The target was an AhpC/TSA family protein from Actinomycetes.

Target sequence: MTALTTRAALAATAVLLAATACSSGTDLADVDYYLDLSDDPMPASEMELSTLDGDPWHFTDVADDRLTLLFFGYTSCPDVCPMTMAEIALALENAEADAEDFDVVMVTSDPARDTGEQLRSWLDRFDPDFQGVRGDIDVTVEAAMDYGVPIEAPQETDGEYLVSHGGRIIVLTPDGEAAGLFEEGVEADEIAELLPVLSGELL

Starting nanobody, numbered sequentially: QVQLQESGGGLVQPGGSLRLSCAASGSLSRYKAVGWYRQPPGKQREWVATIVRDFVAFYADSVKGRFAISRDNAKNTVYLQMNDLKPEDTAVYYCNAMRGLVRSWGQGTQVTVSS

All structures and binding outcomes here were computed, and none was measured in an assay.

## Variant 1: R103F

R103F against the starting design, in predicted binding: a large advantage to the incumbent. R103, in CDR3, had formed a salt bridge with the target's loop residue D79, and the variant had no reliable pose. Phenylalanine offers a carboxylate neither charge nor a hydrogen bond, which may explain the loss.

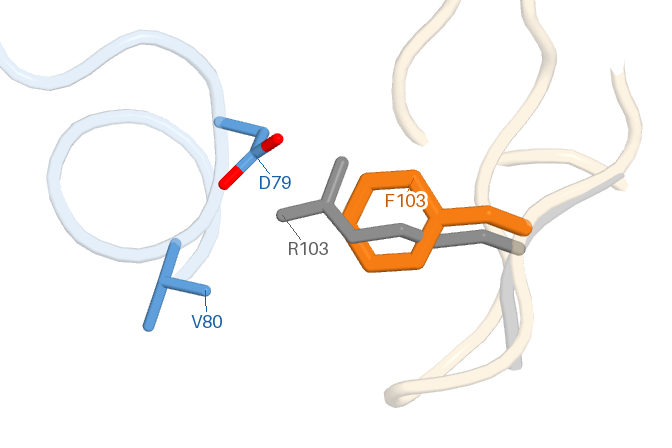
R103F near D79 and V80, with the old side chain gray, the new one orange and target residues blue. Here and below, any dashes link polar atoms that lie close in one sampled model; some don't hold up in repeat predictions, and the text doesn't count them.

## Variant 2: A33V and R103Y

With A33V and R103Y adopted, the target was predicted to be held more tightly. In CDR1, V33 kept alanine's contact with target M83 and also reached D79. Y103 replaced the salt bridge to D79 with packing and a hydrogen bond, although the binder's Y37 lost its own bond to that residue. The hydroxyl plausibly supplied what phenylalanine had lacked, but neither replacement was tested alone. Both were carried forward.

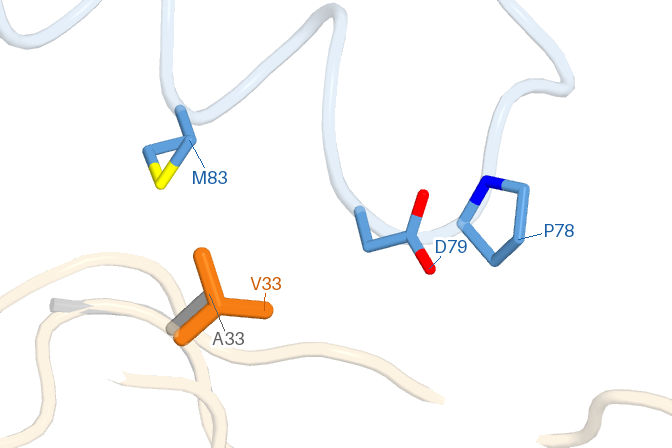
A33V beside target P78, D79 and M83.

## Variant 3: K32L

Once K32L was made, the modelled binder gripped the target about as tightly as the incumbent did. In CDR1, K32 had touched target E87 and paired with E187, whereas leucine lay against A86, E87 and L90 on a target helix. The binder's R99 took over the E187 salt bridge, and its R53 switched from E87 to E93. These exchanges apparently balanced out, and the incumbent stayed.

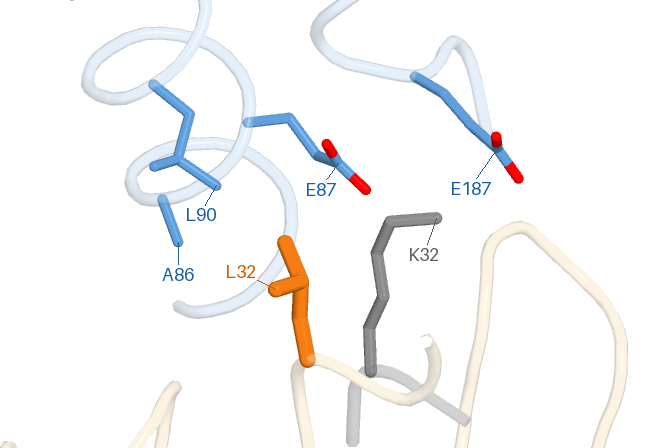
K32L with target A86, E87, L90 and E187.

## Variant 4: V33A and F58N

In silico, V33A with F58N lowered affinity sharply. No convincing complex emerged. F58, in CDR2, had rested against target P82, W122, R125 and F126, a largely nonpolar patch ill suited to a small amide. That was a likely cause, though shortening V33 beside D79 and M83 could also have contributed.

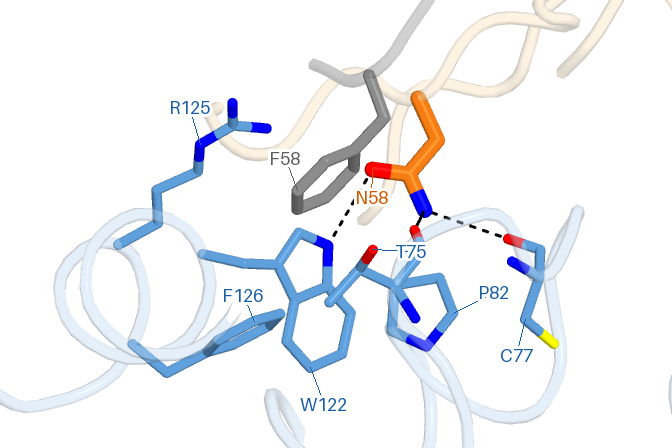
F58N facing target P82, W122, R125 and F126.

## Variant 5: M98W

For M98W, the predicted outcome was a large loss of affinity. M98, in CDR3, had sat against target D79 and M83, and the variant could not be placed with confidence. A rigid indole probably could not fit where flexible methionine had.

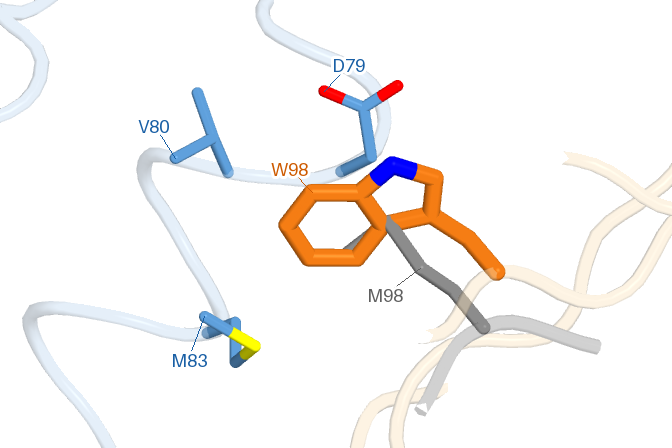
M98W near target D79, V80 and M83.

## Variant 6: V33F and L101I

Once V33F and L101I were in the sequence, computed affinity was much lower. V33 had contacted target D79 and M83, and L101, in CDR3, had contacted E184. No dependable pose remained. Crowding by the ring at 33 was plausible, but could not be separated from the altered branching at 101.

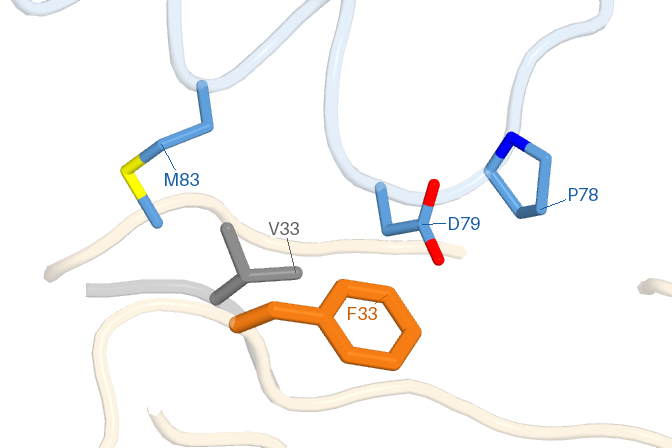
V33F beside target P78, D79 and M83.

## Variant 7: M98R and Y103R

M98R with Y103R against the incumbent, in predicted binding: the incumbent won by a wide margin, and the variant's pose was uncertain. Both original residues had touched target D79, so arginines might have seemed a good match. Since the starting design had accommodated R103, suspicion fell more on putting a charge at 98, next to the target's nonpolar M83, or on the two charges together.

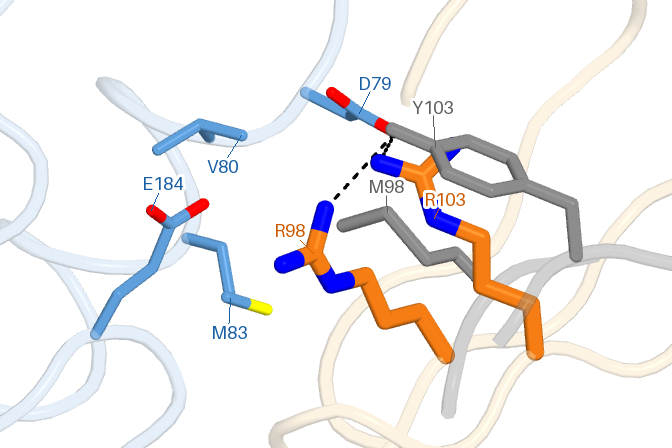
M98R and Y103R around target D79, V80, M83 and E184.

## Variant 8: L101P

With L101P adopted, the target was expected to be held more weakly. Leucine had leaned on the target's loop residue E184, and the proline variant gave no trustworthy pose. Proline shortens the side chain and constrains the backbone, either of which could have unsettled CDR3.

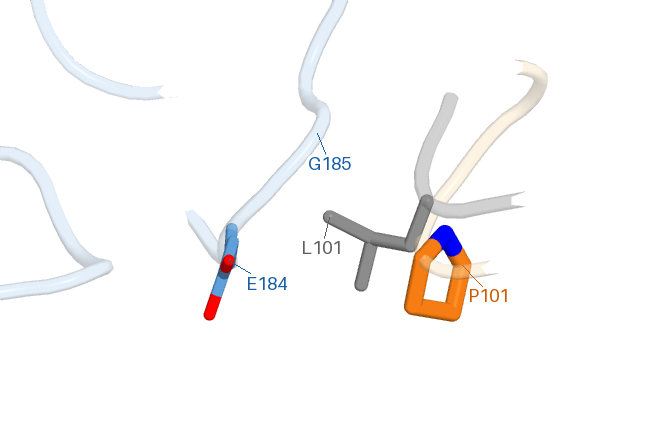
L101P near target E184 and G185.

## Variant 9: G100D and L101K

Once G100D and L101K were made, the modelled grip was far looser than the incumbent's. G100 had only grazed target M83, while L101 had packed against E184. Lysine could in principle have paired with that glutamate, but no credible pose was found. Aspartate on this acidic surface was one suspect, and the loss of leucine another.

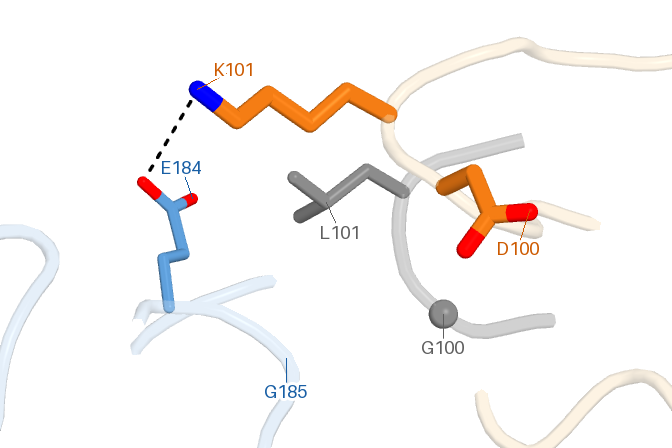
G100D and L101K near target E184 and G185.

## Variant 10: K32L and R53L

In silico, K32L with R53L raised affinity. L32 again covered target A86, E87 and L90, and the binder's R99 again took over E187. In CDR2, L53 gave up arginine's salt bridge to E87 and joined L32 on A86 and L90. Because K32L alone had tied, the gain pointed to R53L, possibly in cooperation with L32, as the two leucines shared a hydrophobic patch. This variant became the incumbent.

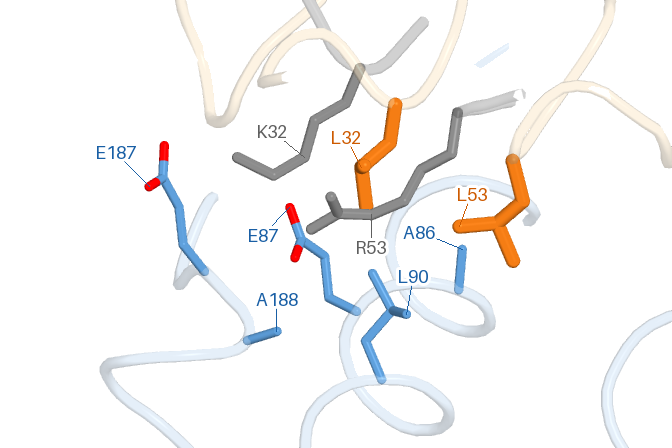
K32L and R53L with target A86, E87, L90 and E187.

## Variant 11: L32F and M98F

For L32F with M98F, the prediction was a steep drop in affinity. L32 had fitted against the target helix, and M98 against D79, V80 and M83, but the variant had no well-defined pose. The result echoed M98W and suggested little room for a ring at 98, although F32 may have shared the blame.

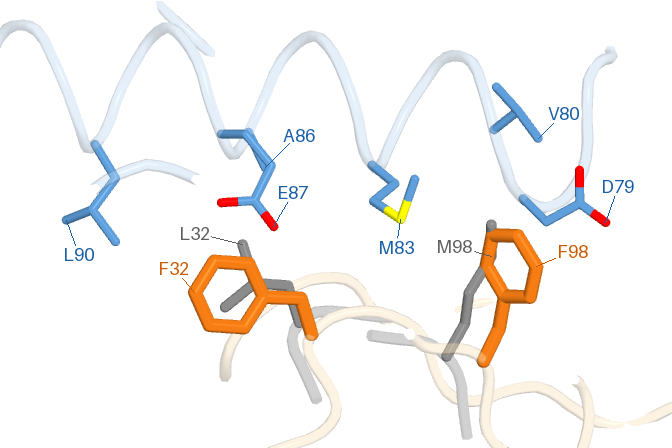
L32F and M98F along target D79, V80, M83, A86, E87 and L90.

## Variant 12: L32V and G100D

Once L32V and G100D were in the sequence, predicted affinity was lower. The shorter V32 lost target L90 and only brushed A86 and E87. D100 put a negative charge close to target E187, which also lost its packing against the binder's R99. Poorer coverage and repulsion were both reasonable explanations.

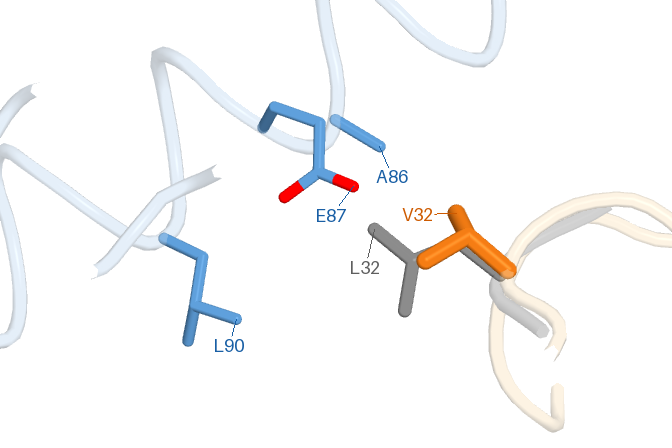
L32V facing target A86, E87 and L90.

## Variant 13: F58I

F58I against the incumbent, in predicted binding: advantage to the incumbent. Phenylalanine had packed against target W122 and F126, while isoleucine touched only P82. Hydrophobicity alone seemed insufficient here, with the ring's reach and flat face better matched to the two aromatics.

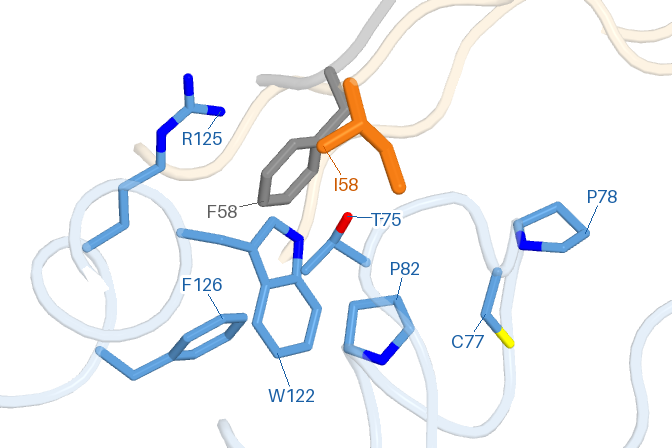
F58I among target P82, W122, R125 and F126.

## Variant 14: F58I and G100S

With F58I and G100S adopted, the target was predicted to be held far more weakly. I58 reached target P82 and W122 but missed F126. S100 gained a hydrogen bond to E187, yet the binder's M98 lost V80 and its R99 stopped packing on E187. The setback exceeded that of F58I alone, suggesting that serine cost more than its new bond repaid, perhaps by disturbing CDR3.

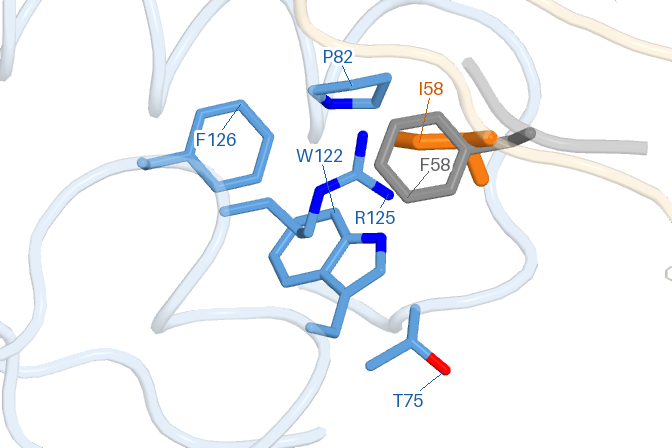
F58I with target P82, W122, R125 and F126.

## Variant 15: V56I

Once V56I was made, the modelled binder gripped the target more tightly than the incumbent did. In CDR2, valine had contacted only target R125. Isoleucine kept that contact and extended to F126, so one extra carbon probably buried more of the aromatic patch beside the binder's F58. The replacement was carried forward.

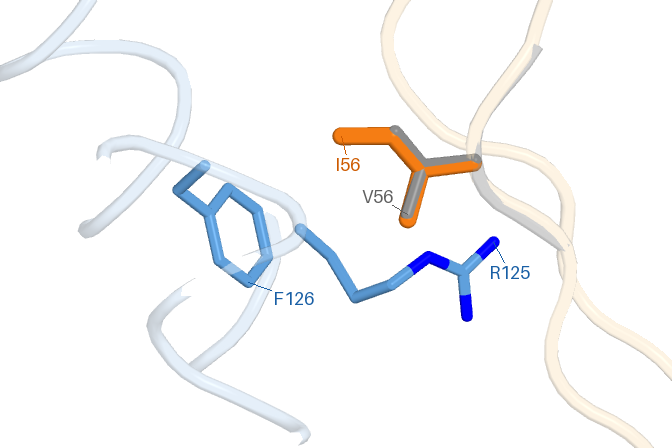
V56I beside target R125 and F126.

## Variant 16: F58T and L101Y

In silico, F58T with L101Y reduced affinity greatly. T58 made no lasting target contact, abandoning W122 and F126. Y101 kept leucine's contacts with target E184 and G185 and added V80 and M83. Given F58I, losing the ring at 58 was the likelier cause, and tyrosine's own effect remained unresolved.

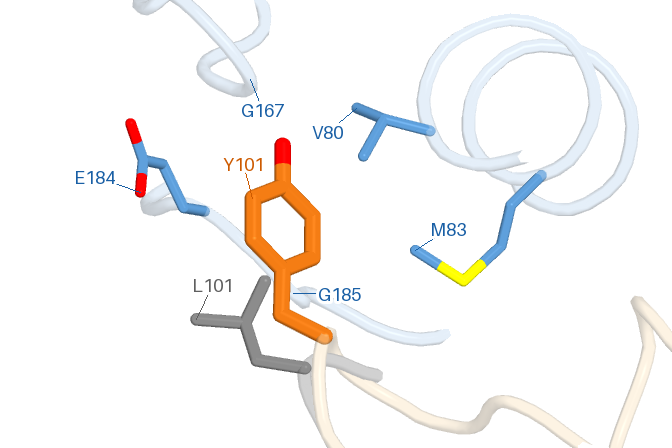
L101Y with target V80, M83, E184 and G185.

## Variant 17: R99D

For R99D, the computed outcome was a loss of affinity. R99, in CDR3, had both packed against target E187 and formed a salt bridge with it. Aspartate placed a like charge there instead, presumably turning attraction into repulsion.

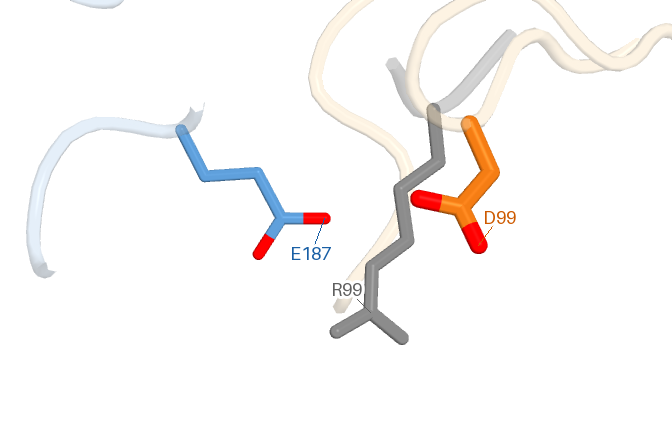
R99D next to target E187.

## Variant 18: V33A and M98G

Once V33A and M98G were in the sequence, expected affinity was lower. Both smaller residues merely skimmed target M83, giving up their packing on D79 and, for 98, V80. The binder's L32 also lost L90. New contacts from its Y37, V52 and F58 apparently did not make up for the hollowed centre, though the two replacements' shares were unknown.

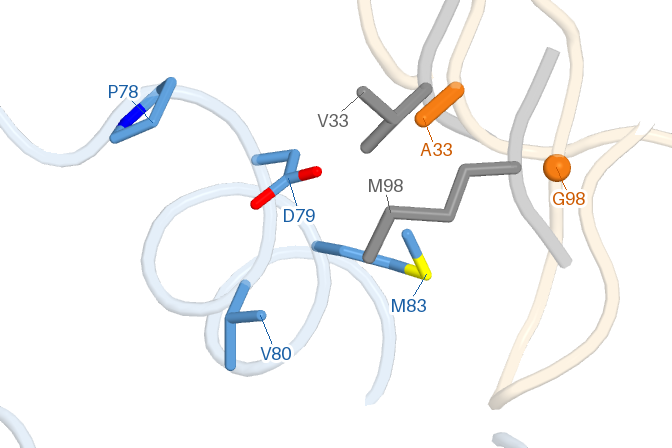
V33A and M98G around target P78, D79, V80 and M83.

## What the target wants

The best design was variant 15, carrying K32L, A33V, R53L, V56I and R103Y. It had a confidently modelled interface and was predicted to bind far better than the start.

Final sequence: QVQLQESGGGLVQPGGSLRLSCAASGSLSRYLVVGWYRQPPGKQREWVATIVLDFIAFYADSVKGRFAISRDNAKNTVYLQMNDLKPEDTAVYYCNAMRGLVYSWGQGTQVTVSS

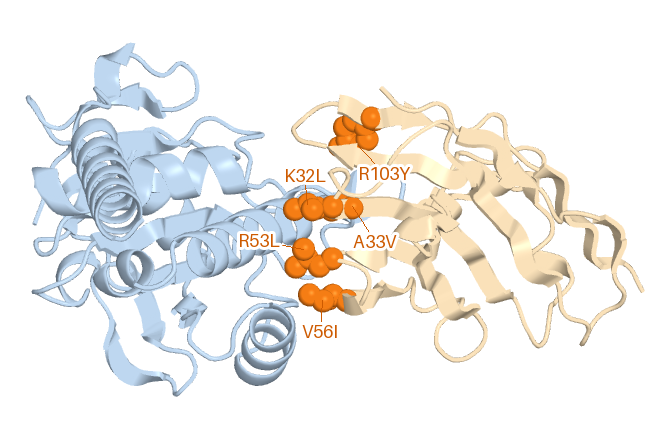
The whole final complex, with the target pale blue, the binder pale orange and side chains changed from the start shown as orange spheres.

The predictions favored well-fitted nonpolar side chains over much of this acidic target. Binder L32 and L53 covered target A86 and L90, while I56 and aromatic F58 covered the W122, R125 and F126 patch. At the centre, small V33 and flexible M98 suited D79 and M83, and variants that enlarged or shrank them fared worse. The unvaried W47, T50 and V52 held target P78 and P82.

Polar groups were favored at particular spots: a hydrogen-bond donor at 103, here tyrosine, for target D79, and arginine at 99 for E187. The binder's R30 also paired with E187 and D189 in the final model. In CDR3, the predictions supported keeping G100 and leaving L101 against target E184 and G185. They argued against acidic residues near E187, rings at 98 and loss of the ring at 58, and gave no reason to assume that an extra contact or an opposite charge would help by itself.